Our target was a bacterial adenosylcobinamide kinase, with this sequence: MIIFVTGGARSGKSDFAQDLAEQKKGKRLFVATAQAFDREMEVRIQKHREKRGDRWDTLEEPIALGNALRSVGDAYETVLIDCFTLWMSNLLMSFPEQSERRGEIIDDFFSSIDDFRGTLIVTSNEVGQGIVPDNKLARIYRDQLGFLNQRMAKRSDQVYVLFSGIPVTIKG

Our starting binder was a nanobody of 116 residues: EVQLVESGGGLVQAGGSLRLSCAASGSISLIDILGWYRQAPGKQRVVVASIFGNGITDYSNSVKGRFTISRDNAKNTVYLQMNSLKPEDTAVYYCWLFKIDLEDYWGQGTQVTVSS

Folding the sequences together gives this model.
Amino acid sequence: MIIFVTGGARSGKSDFAQDLAEQKKGKRLFVATAQAFDREMEVRIQKHREKRGDRWDTLEEPIALGNALRSVGDAYETVLIDCFTLWMSNLLMSFPEQSERRGEIIDDFFSSIDDFRGTLIVTSNEVGQGIVPDNKLARIYRDQLGFLNQRMAKRSDQVYVLFSGIPVTIKG
Amino acid sequence: EVQLVESGGGLVQAGGSLRLSCAASGSISLIDILGWYRQAPGKQRVVVASIFGNGITDYSNSVKGRFTISRDNAKNTVYLQMNSLKPEDTAVYYCWLFKIDLEDYWGQGTQVTVSS
């Protein structure tokens, strides 16, 4: 089962995705794409861990999500990846001029989904509805995240969009 | 909430230099994009330069080779070093932040006037 949860900033998408995962029986893995390389990210990571409590294991993987998902094997019935938004930023920061390398990493992740037998839940920000200034770096980011989201939505059995804490099912 | 405060504007003769600074009073991450825009009298606001947290930059063609953007992530500050200034660089310069949440923030602007 593959579930994709999108929404804007402060839409409730992370809480909704966690609630979905907590309805499932068995062990849960939270895969965090955030890196603790600055104080802002350290605070966000710690806050999210405290909220999850002891019912979740946590794996930090900012880049190689395909390897992370394969390493899970059958150990977890539910895996939550939070989030594609940060994952895309990590890829662009690590491989800024290497679109082919970024594509290989993304392709590897989607290959890993084909072999995953549990429930996979992925969160991301919805794009293309806001006003973005004419800025090349911001446009590259928005476009790349948008393509990633489209690909994930196509591969997912269920897709939700969050509006002000209210989920809307748009697929499945 | 993030607030952006520019400084360093002023009057300078053509061929001169200025350094603009923009300090952020809120949270900024390495994954955020910082930049400078400018608006000449009667013109639209246009991009001047942008910088990603890993130091990747982009410049408009009109300033390439004369202006340098940099950021000090420890101080939450972005700079614009403007060399070989021309009268056509006269504008209000705005600091800009694009956060991971796909939201942007603007400073109030600082005037740069280049006399011939």

I'll number each chain sequentially, without an antibody scheme. The site on the target took in a stretch around Phe37 and Asp38, a helical face bearing Leu86, Ser89 and Met93, and a loop running through Asn135 into the helix of Lys136, Leu137 and Tyr141. The nanobody met it with all three CDRs and its framework Tyr37. Every structure and effect I'll describe was predicted by a model, and none was tested experimentally. Each variant was built on the best design so far, the incumbent, and compared with it.

Introducing Ser27 to Tyr into the binder's CDR1 kept its predicted affinity about the same. The serine had rested against the target's Glu40. The tyrosine also reached Met41 and Asp38, hydrogen bonding to the latter, but the binder's Ser29 and Leu30 lost their own bonds to that aspartate. Gains and losses may have cancelled, and the starting design remained the incumbent.

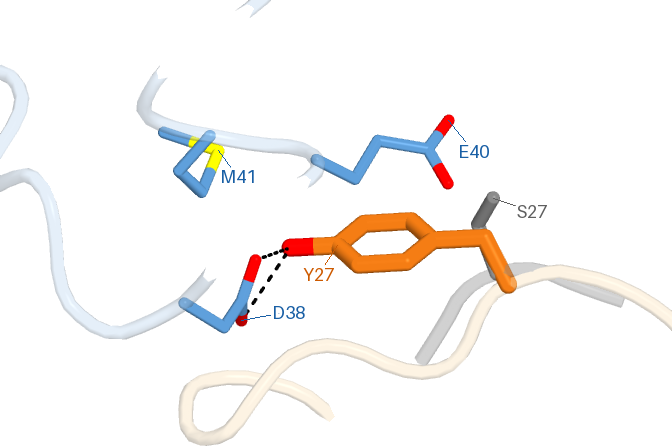
Ser27 to Tyr, with the old side chain in gray, the new one in orange, and the target's Asp38, Glu40 and Met41 in blue. These views use one predicted model apiece and draw its polar contacts as dashes; the description keeps to bonds found in a majority of the models.

The next edit was Leu102 to Phe, in CDR3, and in the predictions it outperformed the incumbent. Leucine had lain against the target's Val127 and Tyr141; phenylalanine kept both and added Arg142 and Leu145. The larger ring probably covered this mostly nonpolar patch more fully, outweighing contacts lost by the binder's Ile31 and Trp96. Phe102 was carried forward.

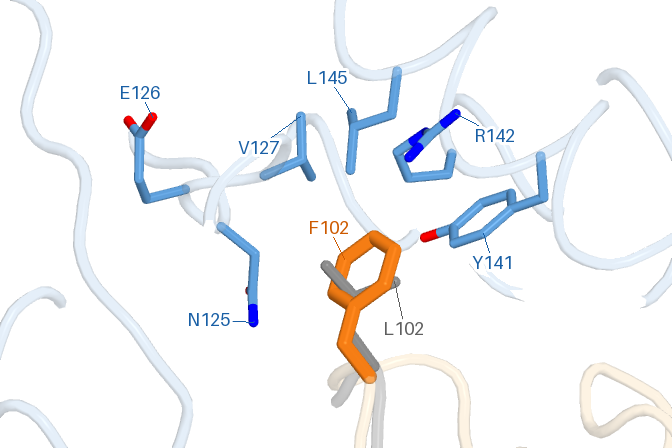
Leu102 to Phe, with the target's Val127, Tyr141, Arg142 and Leu145.

With Ser27 to Asn in place, the binder's modelled hold on the target stayed much the same. In this incumbent the serine hydrogen bonded to the target's Glu40. Asparagine touched Glu40 without that bond, and the binder's Ile31 came away from the target's Phe37, apparently at little cost. Ser27 stayed.

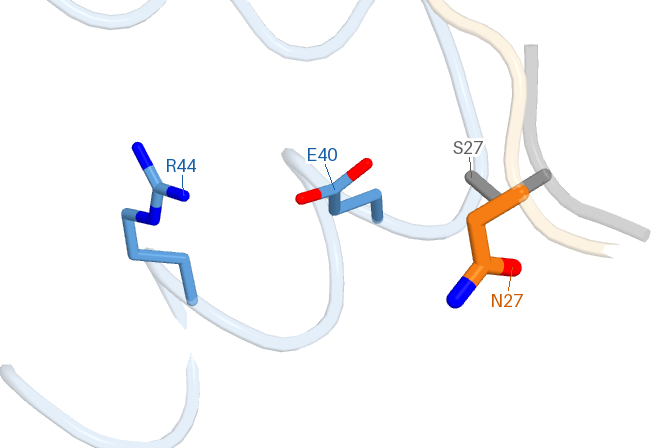
Ser27 to Asn, near the target's Glu40 and Arg44.

The Ser50 to Met variant, in CDR2, was one to drop, predicted to bind far worse. The serine had hydrogen bonded to the target's Asn135 and nestled against Leu137. With methionine, the binder could not be placed reliably, so I can only infer that a long side chain without a hydroxyl fitted poorly there.

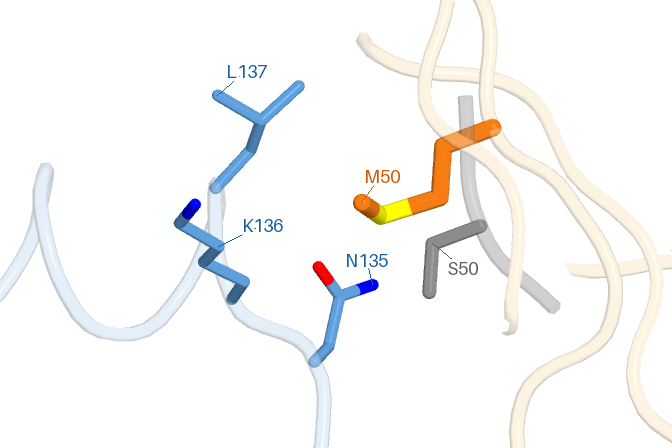
Ser50 to Met, with the target's Asn135, Lys136 and Leu137.

With Asp58 to Ser, also in CDR2, the computed affinity fell. The aspartate had leaned on the target's Lys136, its salt bridge partner in the starting design. Serine only grazed Lys136 and Leu137, presumably lacking both the reach and the negative charge to engage the lysine. The incumbent stood.

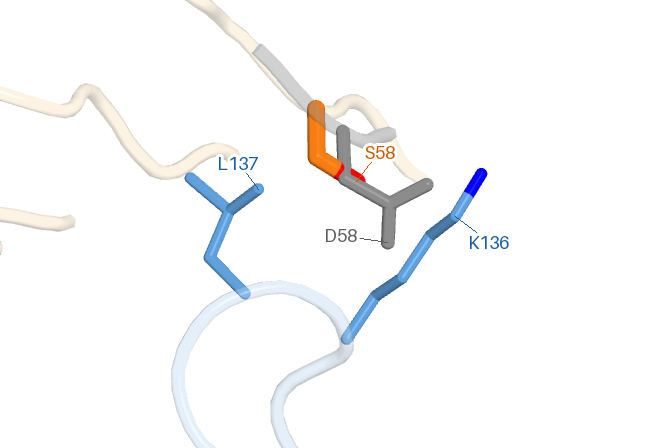
Asp58 to Ser, with the target's Lys136 and Leu137.

When Leu30 to Met was introduced in CDR1, the predicted complex was about as tight as before. Methionine preserved the leucine's contact with the target's Phe37, reached Met93, and made a backbone hydrogen bond to Asp38. These additions brought no clear benefit, and Leu30 was retained.

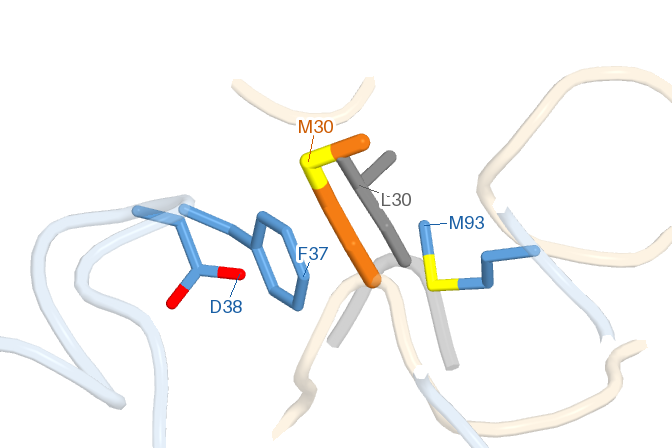
Leu30 to Met, with the target's Phe37, Asp38 and Met93.

Introducing Ser27 to Phe left the expected affinity essentially unchanged, and the edit was set aside. The ring lay against the target's Glu40 without the serine's hydrogen bond, while the binder's Ile31 regained contact with the target's Met93. Position 27 seemed indifferent to both size and polarity.

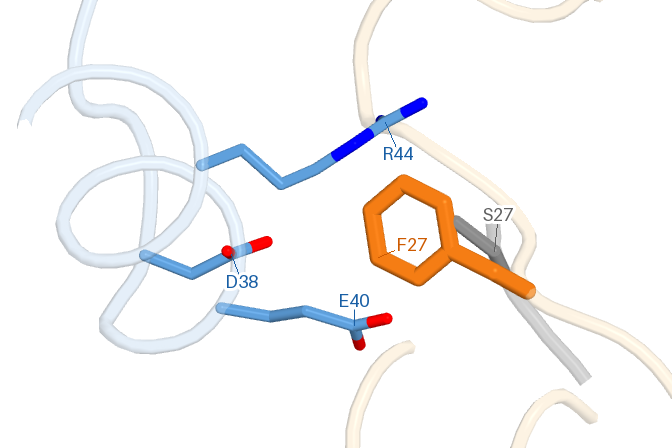
Ser27 to Phe, near the target's Asp38, Glu40 and Arg44.

Then came Asp58 to Leu, which in the model underperformed the incumbent by a wide margin and was discarded. Where aspartate had met the target's Lys136, leucine gave no trustworthy bound arrangement to inspect. The two side chains have a similar branched shape, which pointed to the lost carboxylate as the likely cause.

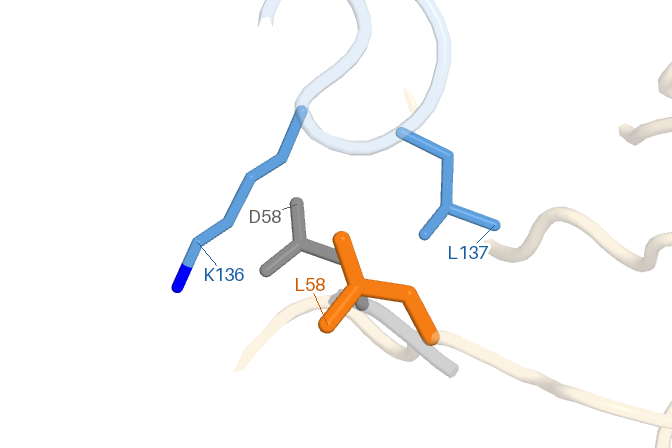
Asp58 to Leu, with the target's Lys136 and Leu137.

Once Ile100 to Leu was present in CDR3, the binder's predicted hold tightened. Isoleucine had touched the target's Thr85, Leu86, Ser89 and Tyr141, whereas leucine kept only Tyr141. The binder's Ile31 also lost the target's Ser89, and the binder's Asn54 lost its packing and hydrogen bond with the target's Met93. The contacts did not explain the gain, but Leu100 joined Phe102 in the incumbent.

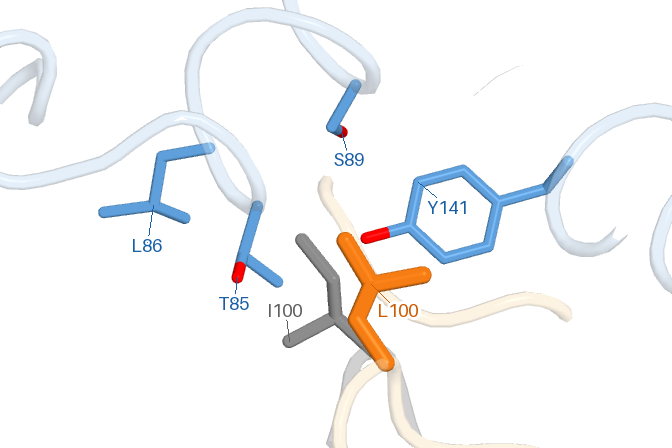
Ile100 to Leu, with the target's Thr85, Leu86, Ser89 and Tyr141.

The Phe102 to Gln variant was dropped, with far worse computed binding. The ring had spanned the target's Asn125, Val127, Tyr141, Arg142 and Leu145. Glutamine left that patch and merely brushed the target's Ala9, while the binder's Ser50 and Asp58 both parted from the target's Leu137. A flexible, polar amide apparently could not replace a hydrophobic anchor.

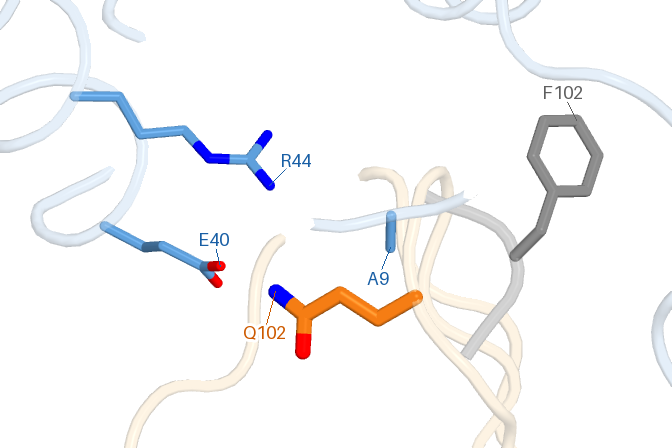
Phe102 to Gln, with the old binder laid onto the new pose and the target's Ala9, Glu40 and Arg44 drawn.

With Gly55 to Ser, in CDR2, the predicted affinity rose. Neither residue made any lasting contact with the target, so the interface offered no explanation. Serine may have steadied the loop by restricting its backbone, though that is conjecture. Ser55 was carried forward.

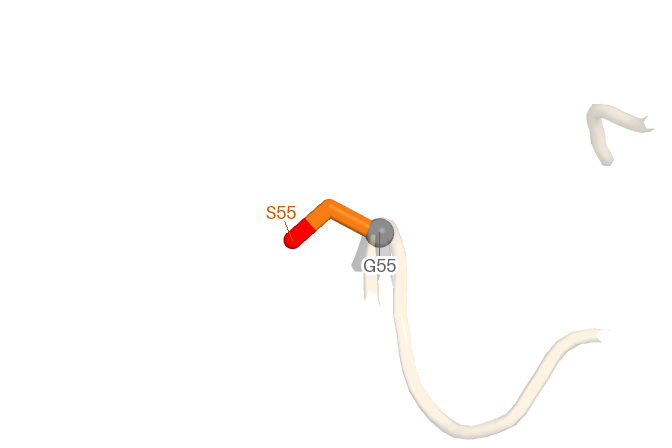
Gly55 to Ser, with no target residue close enough to be drawn.

When Phe52 to Tyr was introduced in the same loop, the modelled complex was no different in strength to speak of. Phenylalanine had sat against the target's Ser89, Leu92 and Met93. Tyrosine kept Met93 and hydrogen bonded to Ser89 but gave up Leu92, plausibly an even trade. Phe52 stayed.

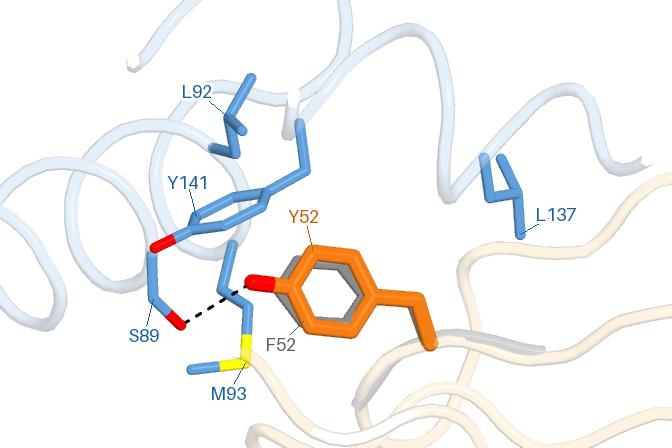
Phe52 to Tyr, with the target's Ser89, Leu92 and Met93.

Introducing Ser50 to Trp sharply lowered the predicted affinity, and the edit was rejected. Tryptophan still touched the target's Asn135 and Leu137, but the hydrogen bond to Asn135 was gone. The binder's Phe52 swapped contact with the target's Ser89 for Leu137, and the binder's Asp58 lost its packing and salt bridge with the target's Lys136. As with methionine, bulk in place of a small hydroxyl seemed to be the trouble.

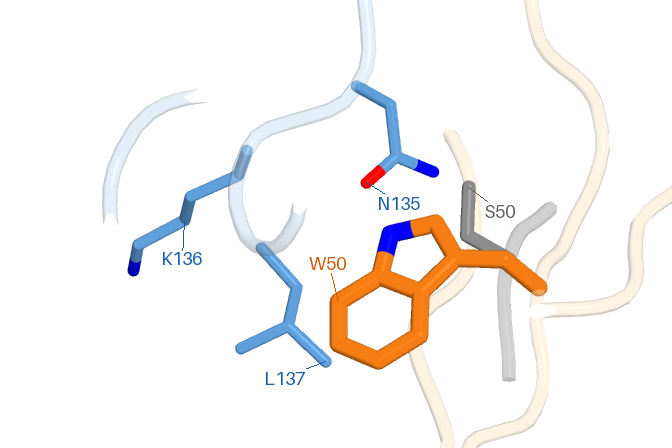
Ser50 to Trp, with the target's Asn135, Lys136 and Leu137.

The Ile31 to Asn variant, in CDR1, was a keeper, predicted to bind better. By now the isoleucine only skimmed the target's Phe37, Leu86, Ser89 and Met93. Asparagine settled against Leu86 and Ser89 and hydrogen bonded to that serine. Gaining this polar partner probably outweighed the loss of the bond from the binder's Ser29 to the target's Asp38, and Asn31 entered the incumbent.

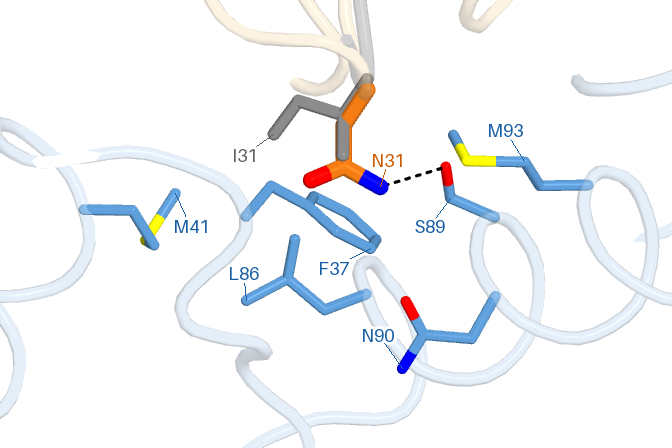
Ile31 to Asn, with the target's Phe37, Leu86, Ser89 and Met93.

With Asp58 to Tyr in place, the binder's computed hold loosened greatly. Aspartate had touched the target's Lys136 and Leu137 and formed a salt bridge with the lysine; tyrosine simply rested on Lys136. The binder's Asn31 and Ser50 also lost the target's Leu86 and Leu137, respectively. Small, aliphatic and aromatic replacements had all fared worse, which suggested that the charge mattered. Asp58 stayed.

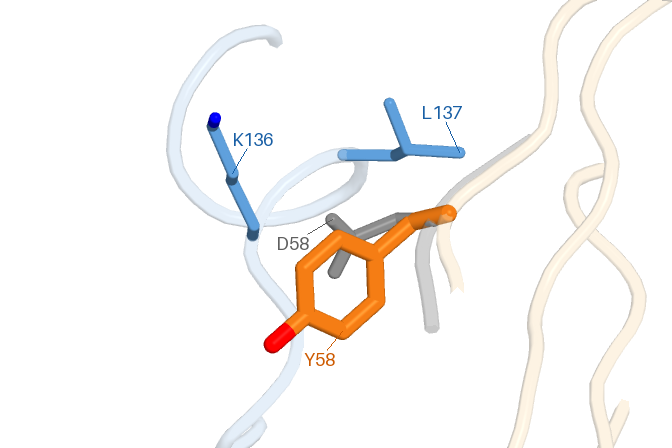
Asp58 to Tyr, with the target's Lys136 and Leu137.

So the best design carried Ile31 to Asn, Gly55 to Ser, Ile100 to Leu and Leu102 to Phe. It was predicted to be far better than the start, and its interface was modelled with confidence. Here is its sequence: EVQLVESGGGLVQAGGSLRLSCAASGSISLNDILGWYRQAPGKQRVVVASIFGNSITDYSNSVKGRFTISRDNAKNTVYLQMNSLKPEDTAVYYCWLFKLDFEDYWGQGTQVTVSS

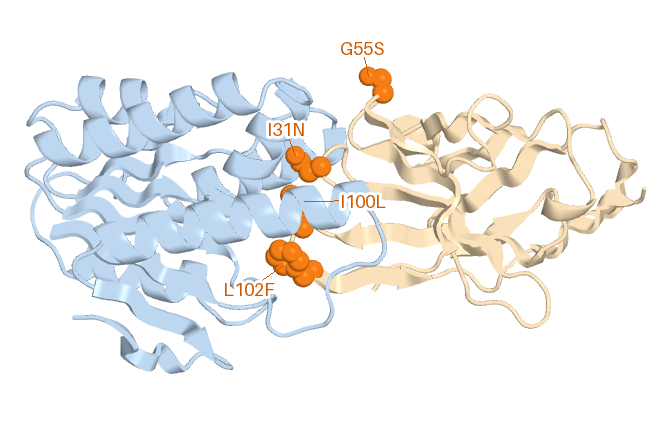
The whole final complex, with the target in pale blue, the binder in pale orange, and the side chains that differ from the start as orange spheres.

What, then, did this target want from a binder? In CDR3, the predictions favored an aromatic ring at 102 against the target's Val127, Tyr141, Arg142 and Leu145. In CDR2, they favored a small hydrogen bonding serine at 50 for the target's Asn135 and an acidic side chain at 58 for its Lys136, and they accepted either phenylalanine or tyrosine at 52 beside its Met93. In CDR1, they favored an amide at 31 that could bond to the target's Ser89.

They also preferred leucine at the binder's position 100 and serine at 55, for reasons the contacts left open, while the edits at 27 and 30 made little difference. The things to avoid, by these predictions, were bulk at 50, loss of the negative charge at 58, and a polar side chain in place of the ring at 102.